Shaping an antibody interface against a DUF3263 protein

A binder for the DUF3263 domain-containing protein from Actinomycetes must fit a chemically mixed surface. The site, formed by helices and a short stretch of loop, sets aspartates, arginines and glutamines among aliphatic and aromatic side chains. Covering the nonpolar groups is favorable, but it also strips water from their polar neighbors, which then need new partners.

The target sequence is: MLTDDERALLAFERQWWRYAASKEDAIRVQFDMNATRYYQKLNTLLDKPDAMAEDPALVRRLQRVADSRSRARHQRGKRV

The starting antibody Fv is: VH: QVQLQESGPGLVKPSETLSLTCTVSGFSVKDAAIHWVRQAPGKGLEWLGVITSTGNADYNTPFTSRLTISVDTSKNQFSLKLSSVTAADTAVYYCARPRVMPFAHWGQGTLVTVSS VL: EIVLTQSPDFQSVTPKEKVTITCRASESVESVLHWYQQKPDQSPKLLIKHASSLESGIPSRFSGSGSGTDFTLTINSLEAEDAATYYCQQFFLIPPTFGQGTKLEIK

The predicted pose of the binder on its target:
Amino acid sequence: MLTDDERALLAFERQWWRYAASKEDAIRVQFDMNATRYYQKLNTLLDKPDAMAEDPALVRRLQRVADSRSRARHQRGKRV
Amino acid sequence: QVQLQESGPGLVKPSETLSLTCTVSGFSVKDAAIHWVRQAPGKGLEWLGVITSTGNADYNTPFTSRLTISVDTSKNQFSLKLSSVTAADTAVYYCARPRVMPFAHWGQGTLVTVSS
Amino acid sequence: EIVLTQSPDFQSVTPKEKVTITCRASESVESVLHWYQQKPDQSPKLLIKHASSLESGIPSRFSGSGSGTDFTLTINSLEAEDAATYYCQQFFLIPPTFGQGTKLEIK
Repeated sequence: MLTDDERALLAFERQWWRYAASKEDAIRVQFDMNATRYYQKLNTLLDKPDAMAEDPALVRRLQRVADSRSRARHQRGKRV
Repeated sequence: QVQLQESGPGLVKPSETLSLTCTVSGFSVKDAAIHWVRQAPGKGLEWLGVITSTGNADYNTPFTSRLTISVDTSKNQFSLKLSSVTAADTAVYYCARPRVMPFAHWGQGTLVTVSS
Repeated sequence: EIVLTQSPDFQSVTPKEKVTITCRASESVESVLHWYQQKPDQSPKLLIKHASSLESGIPSRFSGSGSGTDFTLTINSLEAEDAATYYCQQFFLIPPTFGQGTKLEIK
């Protein structure tokens, strides 16, 4: 079972772009937290089986975005 | 413990600027998102706007030309200014703080009457 | 903007009866709908969060249900102290919006 806070994270990820030009600002407005704390919570949530069960398409999409960002940072850091 | 307290003049003349302060404690102003909500006598709740810890404000559409919300981090204070007021702006004004979406913390409210 | 419409606007009720208040959203708010109680001369008080979760300290006679566009607040055995105005509120989208309110009075 997902908590209310965890369901709120998924709800936000489905719709934030409909009304906000800045995701970081929308996170502050609705969650009262900075983006760093938000993504720590989101990334933890994405690893839970209950999140995948709740919305498989969303979770798969969010995981792919996170993987792409990690791969991009790894590629840039290879030469150092 | 989280506390919010509105203050300001109880009476404002028409066409002047309504100016209110929300003083907060129990959390850091730099991490806050503070919302303003008002309620005309006998009427419902109306969201006015919000300010984030970065100083960015967002206003409900009817108020975009008259409303300014600001923060003074040195005083733990959030301020609201509403210009060109009329009798329609008579209301109890609240500040409120969300807890992962619902407004879990409200100030007690301050009545502002717009009258000659 | 998401419009929330409550029903009824007003209800005169007898103690110990079950009371049901509805809130309909103009588009889906998923489960991001909250209920507040407001007594005269007081600030709103959070009762139900995220459609169905009871806020700490709120009596268990209060419950909420629904998702999407149709939501219900239920008071299973009304007490005299429950005379108040009740508001639903969505924060699925900015701006957050409130229903017009439902006033309950005791007969």

Antibody residues are marked HC for the heavy chain or LC for the light chain and are numbered sequentially along each chain; unmarked residues belong to the target. Each design is compared with the parent sequence, meaning the best one so far. All structures and binding effects here are computed, not measured.

The first design changes HC histidine 35 to valine and is inferior by the score. In the parent sequence, this CDR-H1 histidine forms a hydrogen bond with the backbone of Val29. Valine is shorter, has no polar side-chain atom and makes no lasting contact, while HC Arg97 also stops packing against Asp32. The likely cost is a target backbone group left without its partner.

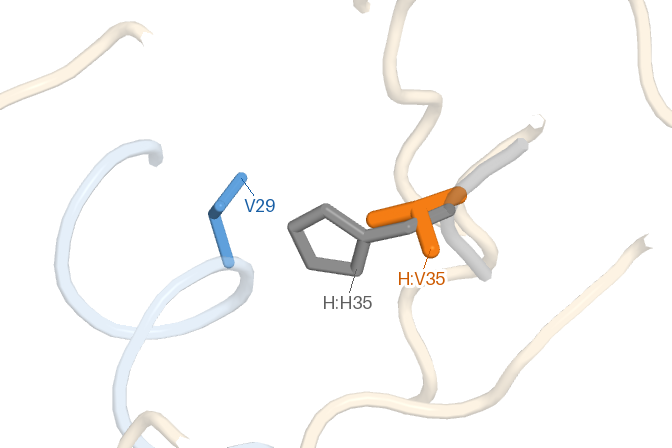
HC histidine 35 to valine beside Val29, with the old side chain in gray, the new one in orange and the target in blue. These views use one predicted model apiece and draw its polar contacts as dashes; the discussion ignores those that don't recur across predictions.

Changing LC histidine 50 to arginine, in CDR-L2, comes out behind in the prediction. The histidine simply rests against Asp4. Arginine keeps that contact, bonds to the Asp4 backbone, reaches Ala8 and forms a salt bridge with Asp5, and LC Ser53 now packs against Asp4 as well. These gains do not explain the result, although ordering and desolvating a long, charged side chain may cost more than they return.

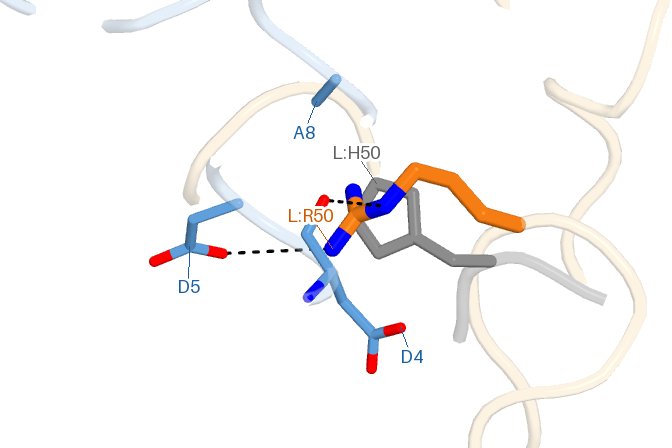
LC histidine 50 to arginine, shown with Asp4, Asp5 and Ala8.

With HC alanine 33 to tyrosine, the design scores as inferior to the parent sequence. The backbone at this CDR-H1 position bonds to Asp32 in both cases, and the ring adds packing against Arg28 and Asp32. Across the interface, however, LC Leu93 loses contact with Gln15. Making room for the ring may shift the way the whole antibody sits.

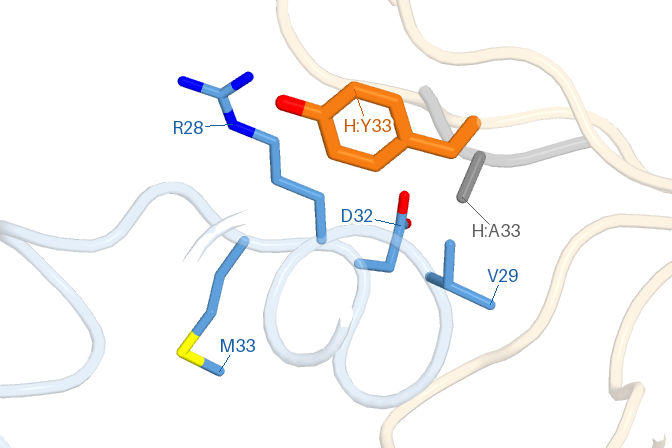
HC alanine 33 to tyrosine, shown with Arg28, Val29, Asp32 and Met33.

The next design combines HC valine 50 to aspartate with LC phenylalanine 92 to glutamine, and it comes out far behind. In the parent sequence, HC Val50 in CDR-H2 lies against Val29, while LC Phe92 in CDR-L3 covers Ala11 and Gln15 and bonds to the latter through its backbone. The variant cannot be placed reliably on the target, so its contacts are unknown. Both changes make a nonpolar contact residue polar, and a charge beside Val29 is plausibly costly, but their effects cannot be separated.

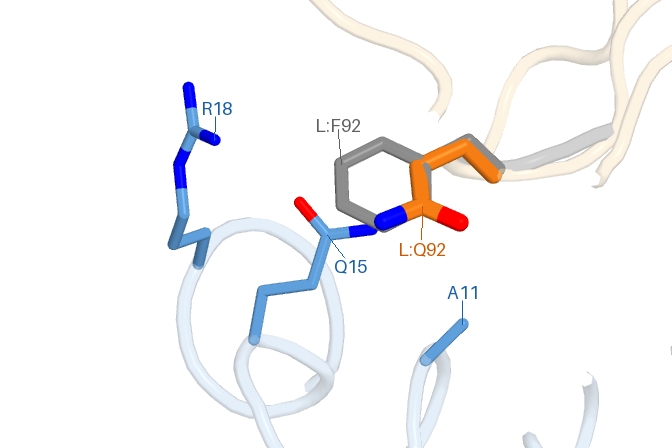
LC phenylalanine 92 to glutamine, shown with Ala11, Gln15 and Arg18.

A change of LC phenylalanine 92 to leucine is superior by the score. Leucine still packs against Ala11 and Gln15, though the backbone hydrogen bond to Gln15 is lost. LC Glu30 gains a hydrogen bond to Gln15 and gives up packing against Arg14, and HC Met101 trades contact with Ala8 for Phe12. A smaller side chain that remains nonpolar may let the surrounding residues settle more comfortably. This design becomes the parent sequence.

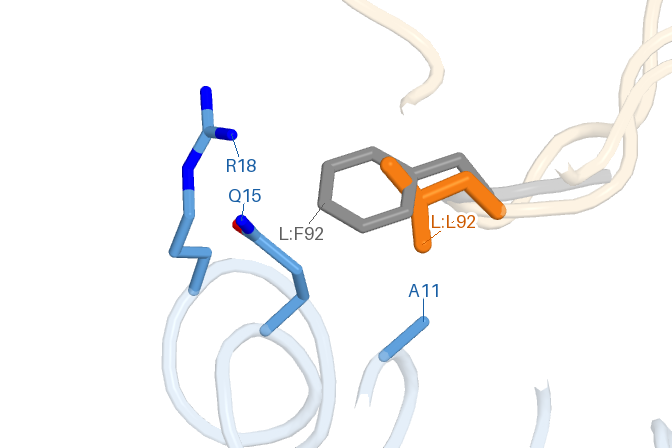
LC phenylalanine 92 to leucine, shown with Ala11, Gln15 and Arg18.

Changing HC alanine 33 to methionine puts the design far behind in the prediction. In the current parent sequence, the alanine touches Val29 and makes its backbone hydrogen bond to Asp32; with methionine, no trustworthy model of the complex emerges. Together with the tyrosine result, this suggests a position with little spare room. Size cannot be the whole explanation, because the larger tyrosine does less harm, albeit in a different parent sequence.

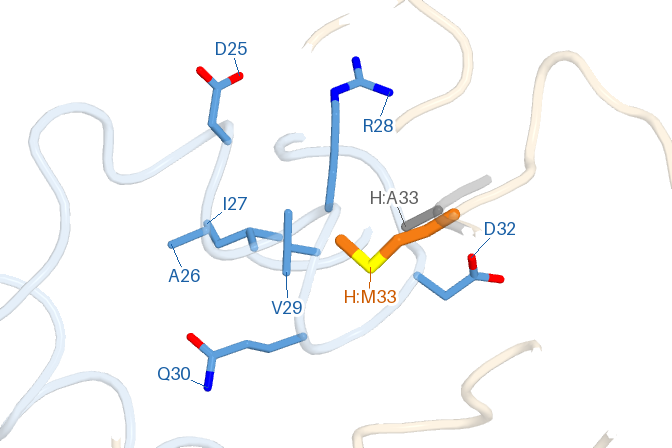
HC alanine 33 to methionine, overlaid on the parent sequence's pose, with target residues including Arg28, Val29, Gln30 and Asp32.

Made together, HC aspartate 58 to leucine and LC serine 31 to arginine come out ahead. Neither original residue has a persistent contact with the target. HC Leu58, in CDR-H2, only grazes Val29, and LC Arg31, in CDR-L1, lies near the like charge of Arg7; meanwhile HC Met101 loses Phe12. The contacts offer little explanation. Replacing a carboxylate with a hydrocarbon near Val29 might help, but neither change is tested alone. Both are carried into the parent sequence.

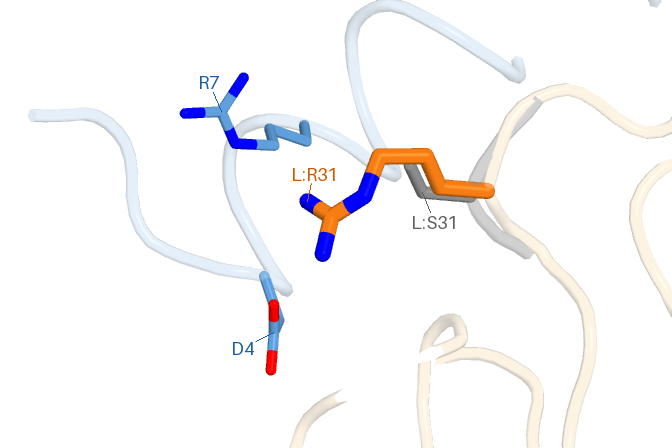
LC serine 31 to arginine, shown with Asp4 and Arg7.

In this new background, HC histidine 35 to valine is far inferior by the score. Valine again offers nothing in place of the hydrogen bond to the Val29 backbone. This time HC Ala33 also loses its bond to Asp32, and HC Asp31 loses its packing and hydrogen bond with Asn34, although HC Met101 gains Ala8. The histidine appears to help hold CDR-H1 against the target loop.

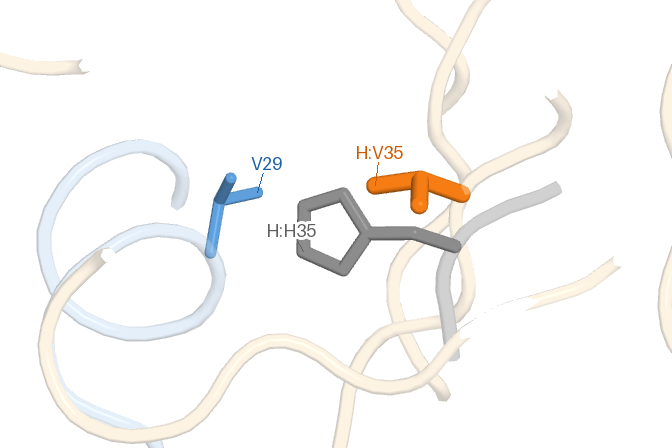
HC histidine 35 to valine, shown with Val29.

The design carrying HC proline 98 to glutamate, in CDR-H3, falls far behind the parent sequence. Proline rests against Asp32, whereas glutamate packs against Gln30 and bonds to the Asp32 backbone. HC Met101 gains Ala8, but HC His35 loses its bond to Val29 and HC Asp31 separates from Asn34. Proline restricts backbone motion, so exchanging it for a flexible, charged residue may disturb a loop shape on which the neighboring contacts depend.

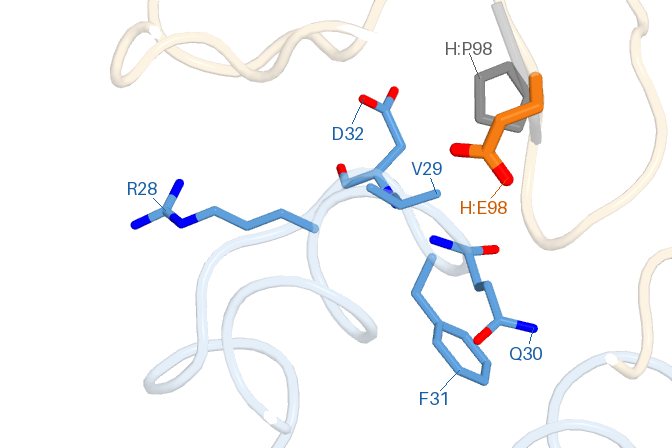
HC proline 98 to glutamate, shown with the target segment from Arg28 to Asp32.

Pairing LC glutamate 30 to alanine with LC serine 53 to threonine gives an inferior score. The CDR-L1 glutamate packs against Ala11, forms a salt bridge with Arg14 and bonds to Gln15, while alanine merely brushes Ala11. In CDR-L2, threonine preserves the serine's hydrogen bond to Asp4. Elsewhere, LC Ile94 loses Val29. Removal of the carboxylate is the likelier cause, though a paired change cannot establish that.

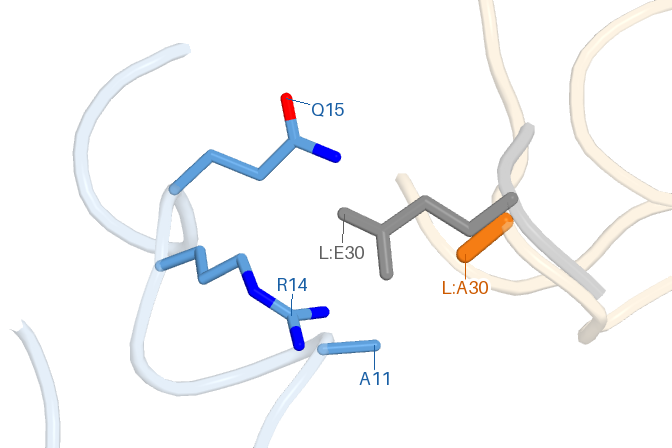
LC glutamate 30 to alanine, shown with Ala11, Arg14 and Gln15.

Changing HC proline 102 to tyrosine comes out ahead in the prediction. Neither side chain makes sustained contact with the target. The difference appears at the adjacent CDR-H3 residue, HC Met101, which now packs against Ala8 and Phe12 in addition to its other partners. The benefit is probably indirect, with the altered loop seating methionine more fully on this nonpolar patch. HC Tyr102 joins the parent sequence.

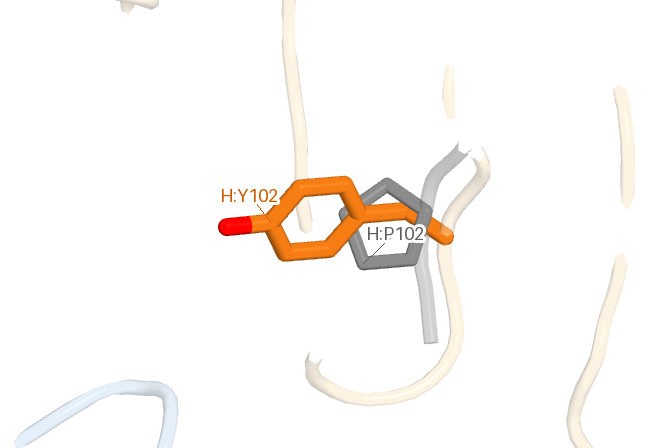
HC proline 102 to tyrosine, with no target residue near enough to be drawn.

A design with LC glutamate 27 to phenylalanine scores about level with the parent sequence, which is retained. The CDR-L1 glutamate forms a salt bridge with Arg18, and the ring finds no steady partner. LC Leu93 gains contact with Gln15, while LC Leu92 loses a backbone hydrogen bond to Tyr19. The salt bridge seems to contribute little overall, as is common when water competes for both charges.

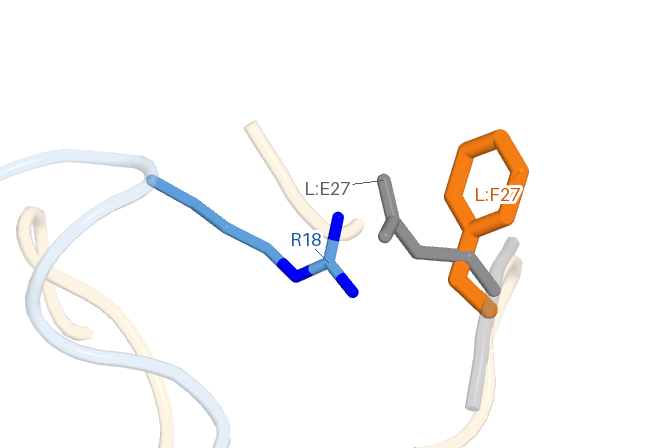
LC glutamate 27 to phenylalanine, shown with Arg18.

The combination of HC leucine 58 to tyrosine and LC phenylalanine 91 to serine is inferior by the score. Where leucine only grazes Val29, tyrosine packs against Ala21 and Asp25 and bonds to Asp25. In CDR-L3, serine keeps the backbone hydrogen bond to Gln30 but loses the ring's packing against Val29 and Gln30. LC Leu92 and LC Ile94 also lose their contacts with Gln30, while LC Leu93 gains Arg18. Uncovering the center of the site may outweigh the additions at its edge, but neither change is isolated.

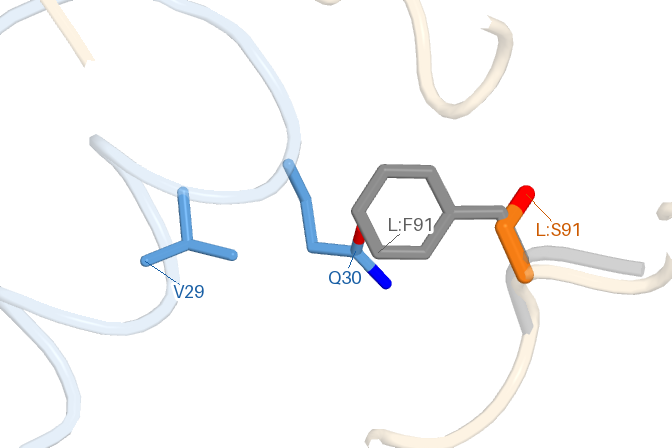
LC phenylalanine 91 to serine, shown with Val29 and Gln30.

With HC methionine 101 to valine, the design comes out far behind. Methionine spans Ala8, Phe12, Gln30 and Phe31, and its backbone bonds to that of Gln30. Valine reaches only Ala8. HC Ala33 and HC Ser53 gain contacts with Asp32, but HC Asp31 loses both Arg28 and Asn34. A short, branched side chain apparently cannot fill the space that the long, flexible methionine occupies.

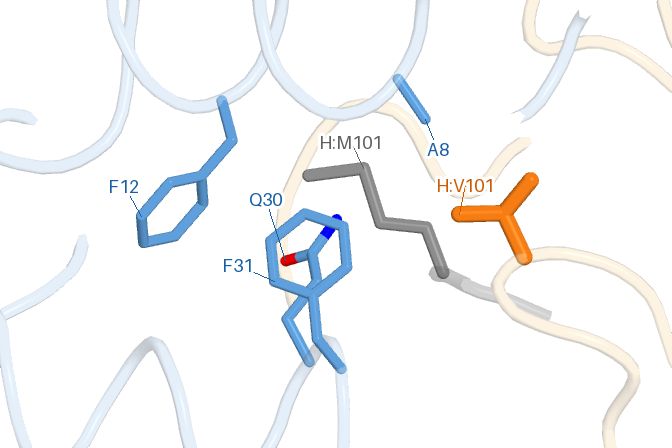
HC methionine 101 to valine, shown with Ala8, Phe12, Gln30 and Phe31.

Changing LC glutamate 27 to glutamine leaves the prediction essentially unchanged, and the parent sequence stands. The neutral amide gives up the salt bridge with Arg18 and makes no stable contact. As with phenylalanine, LC Leu93 gains Gln15 and LC Leu92 loses its bond to Tyr19; here HC Arg99 also forms a salt bridge with Asp32. Such different replacements behaving alike suggests that the Arg18 pairing is dispensable or readily compensated.

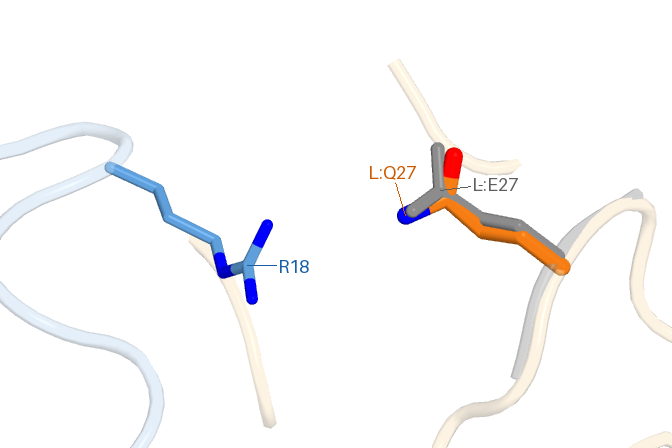
LC glutamate 27 to glutamine, shown with Arg18.

The best design overall carries LC phenylalanine 92 to leucine, HC aspartate 58 to leucine, LC serine 31 to arginine and HC proline 102 to tyrosine. It is far superior to the starting antibody by the score, and its interface is modelled with confidence.

Its sequence is: VH: QVQLQESGPGLVKPSETLSLTCTVSGFSVKDAAIHWVRQAPGKGLEWLGVITSTGNALYNTPFTSRLTISVDTSKNQFSLKLSSVTAADTAVYYCARPRVMYFAHWGQGTLVTVSS VL: EIVLTQSPDFQSVTPKEKVTITCRASESVERVLHWYQQKPDQSPKLLIKHASSLESGIPSRFSGSGSGTDFTLTINSLEAEDAATYYCQQFLLIPPTFGQGTKLEIK

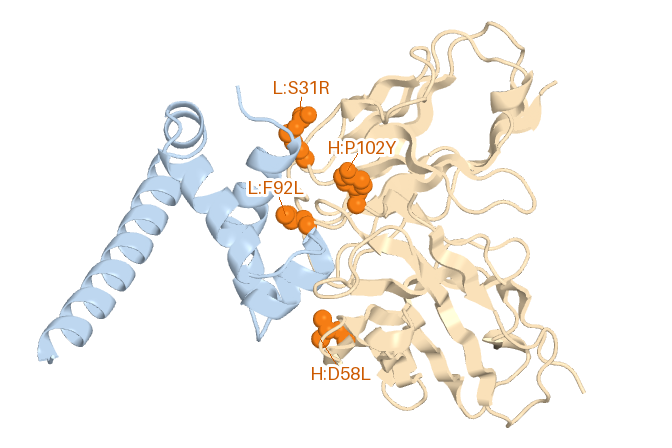
The final complex, with the target in pale blue, the antibody in pale orange and the side chains that differ from the start as orange spheres.

Against this target, the predictions favor a nonpolar core around Val29, Gln30 and Phe31. It is formed by HC Val50, HC Val100, LC Phe91, LC Ile94 and the long, flexible HC Met101, which extends to Ala8 and Phe12. Leucine is preferred to phenylalanine at LC position 92, and tyrosine to proline at HC position 102, while HC Leu58 and LC Arg31 are supported only as a pair. Polar groups surround this core: HC His35 bonds to the Val29 backbone, the small HC Ala33 and the cationic HC Arg97 engage Asp32, and the carboxylates of HC Asp31 and LC Glu30 meet Arg28 and Arg14, respectively. LC position 27 tolerates the loss of its charge.

The predictions disfavor enlarging HC Ala33, or putting valine in place of HC His35 or HC Met101, or glutamate in place of HC Pro98. With less certainty, since the changes come in pairs, they also argue against making the core polar or removing the carboxylate of LC Glu30. Preserving the fit of the core and its backbone hydrogen bonds appears to matter more for predicted binding than adding contacts.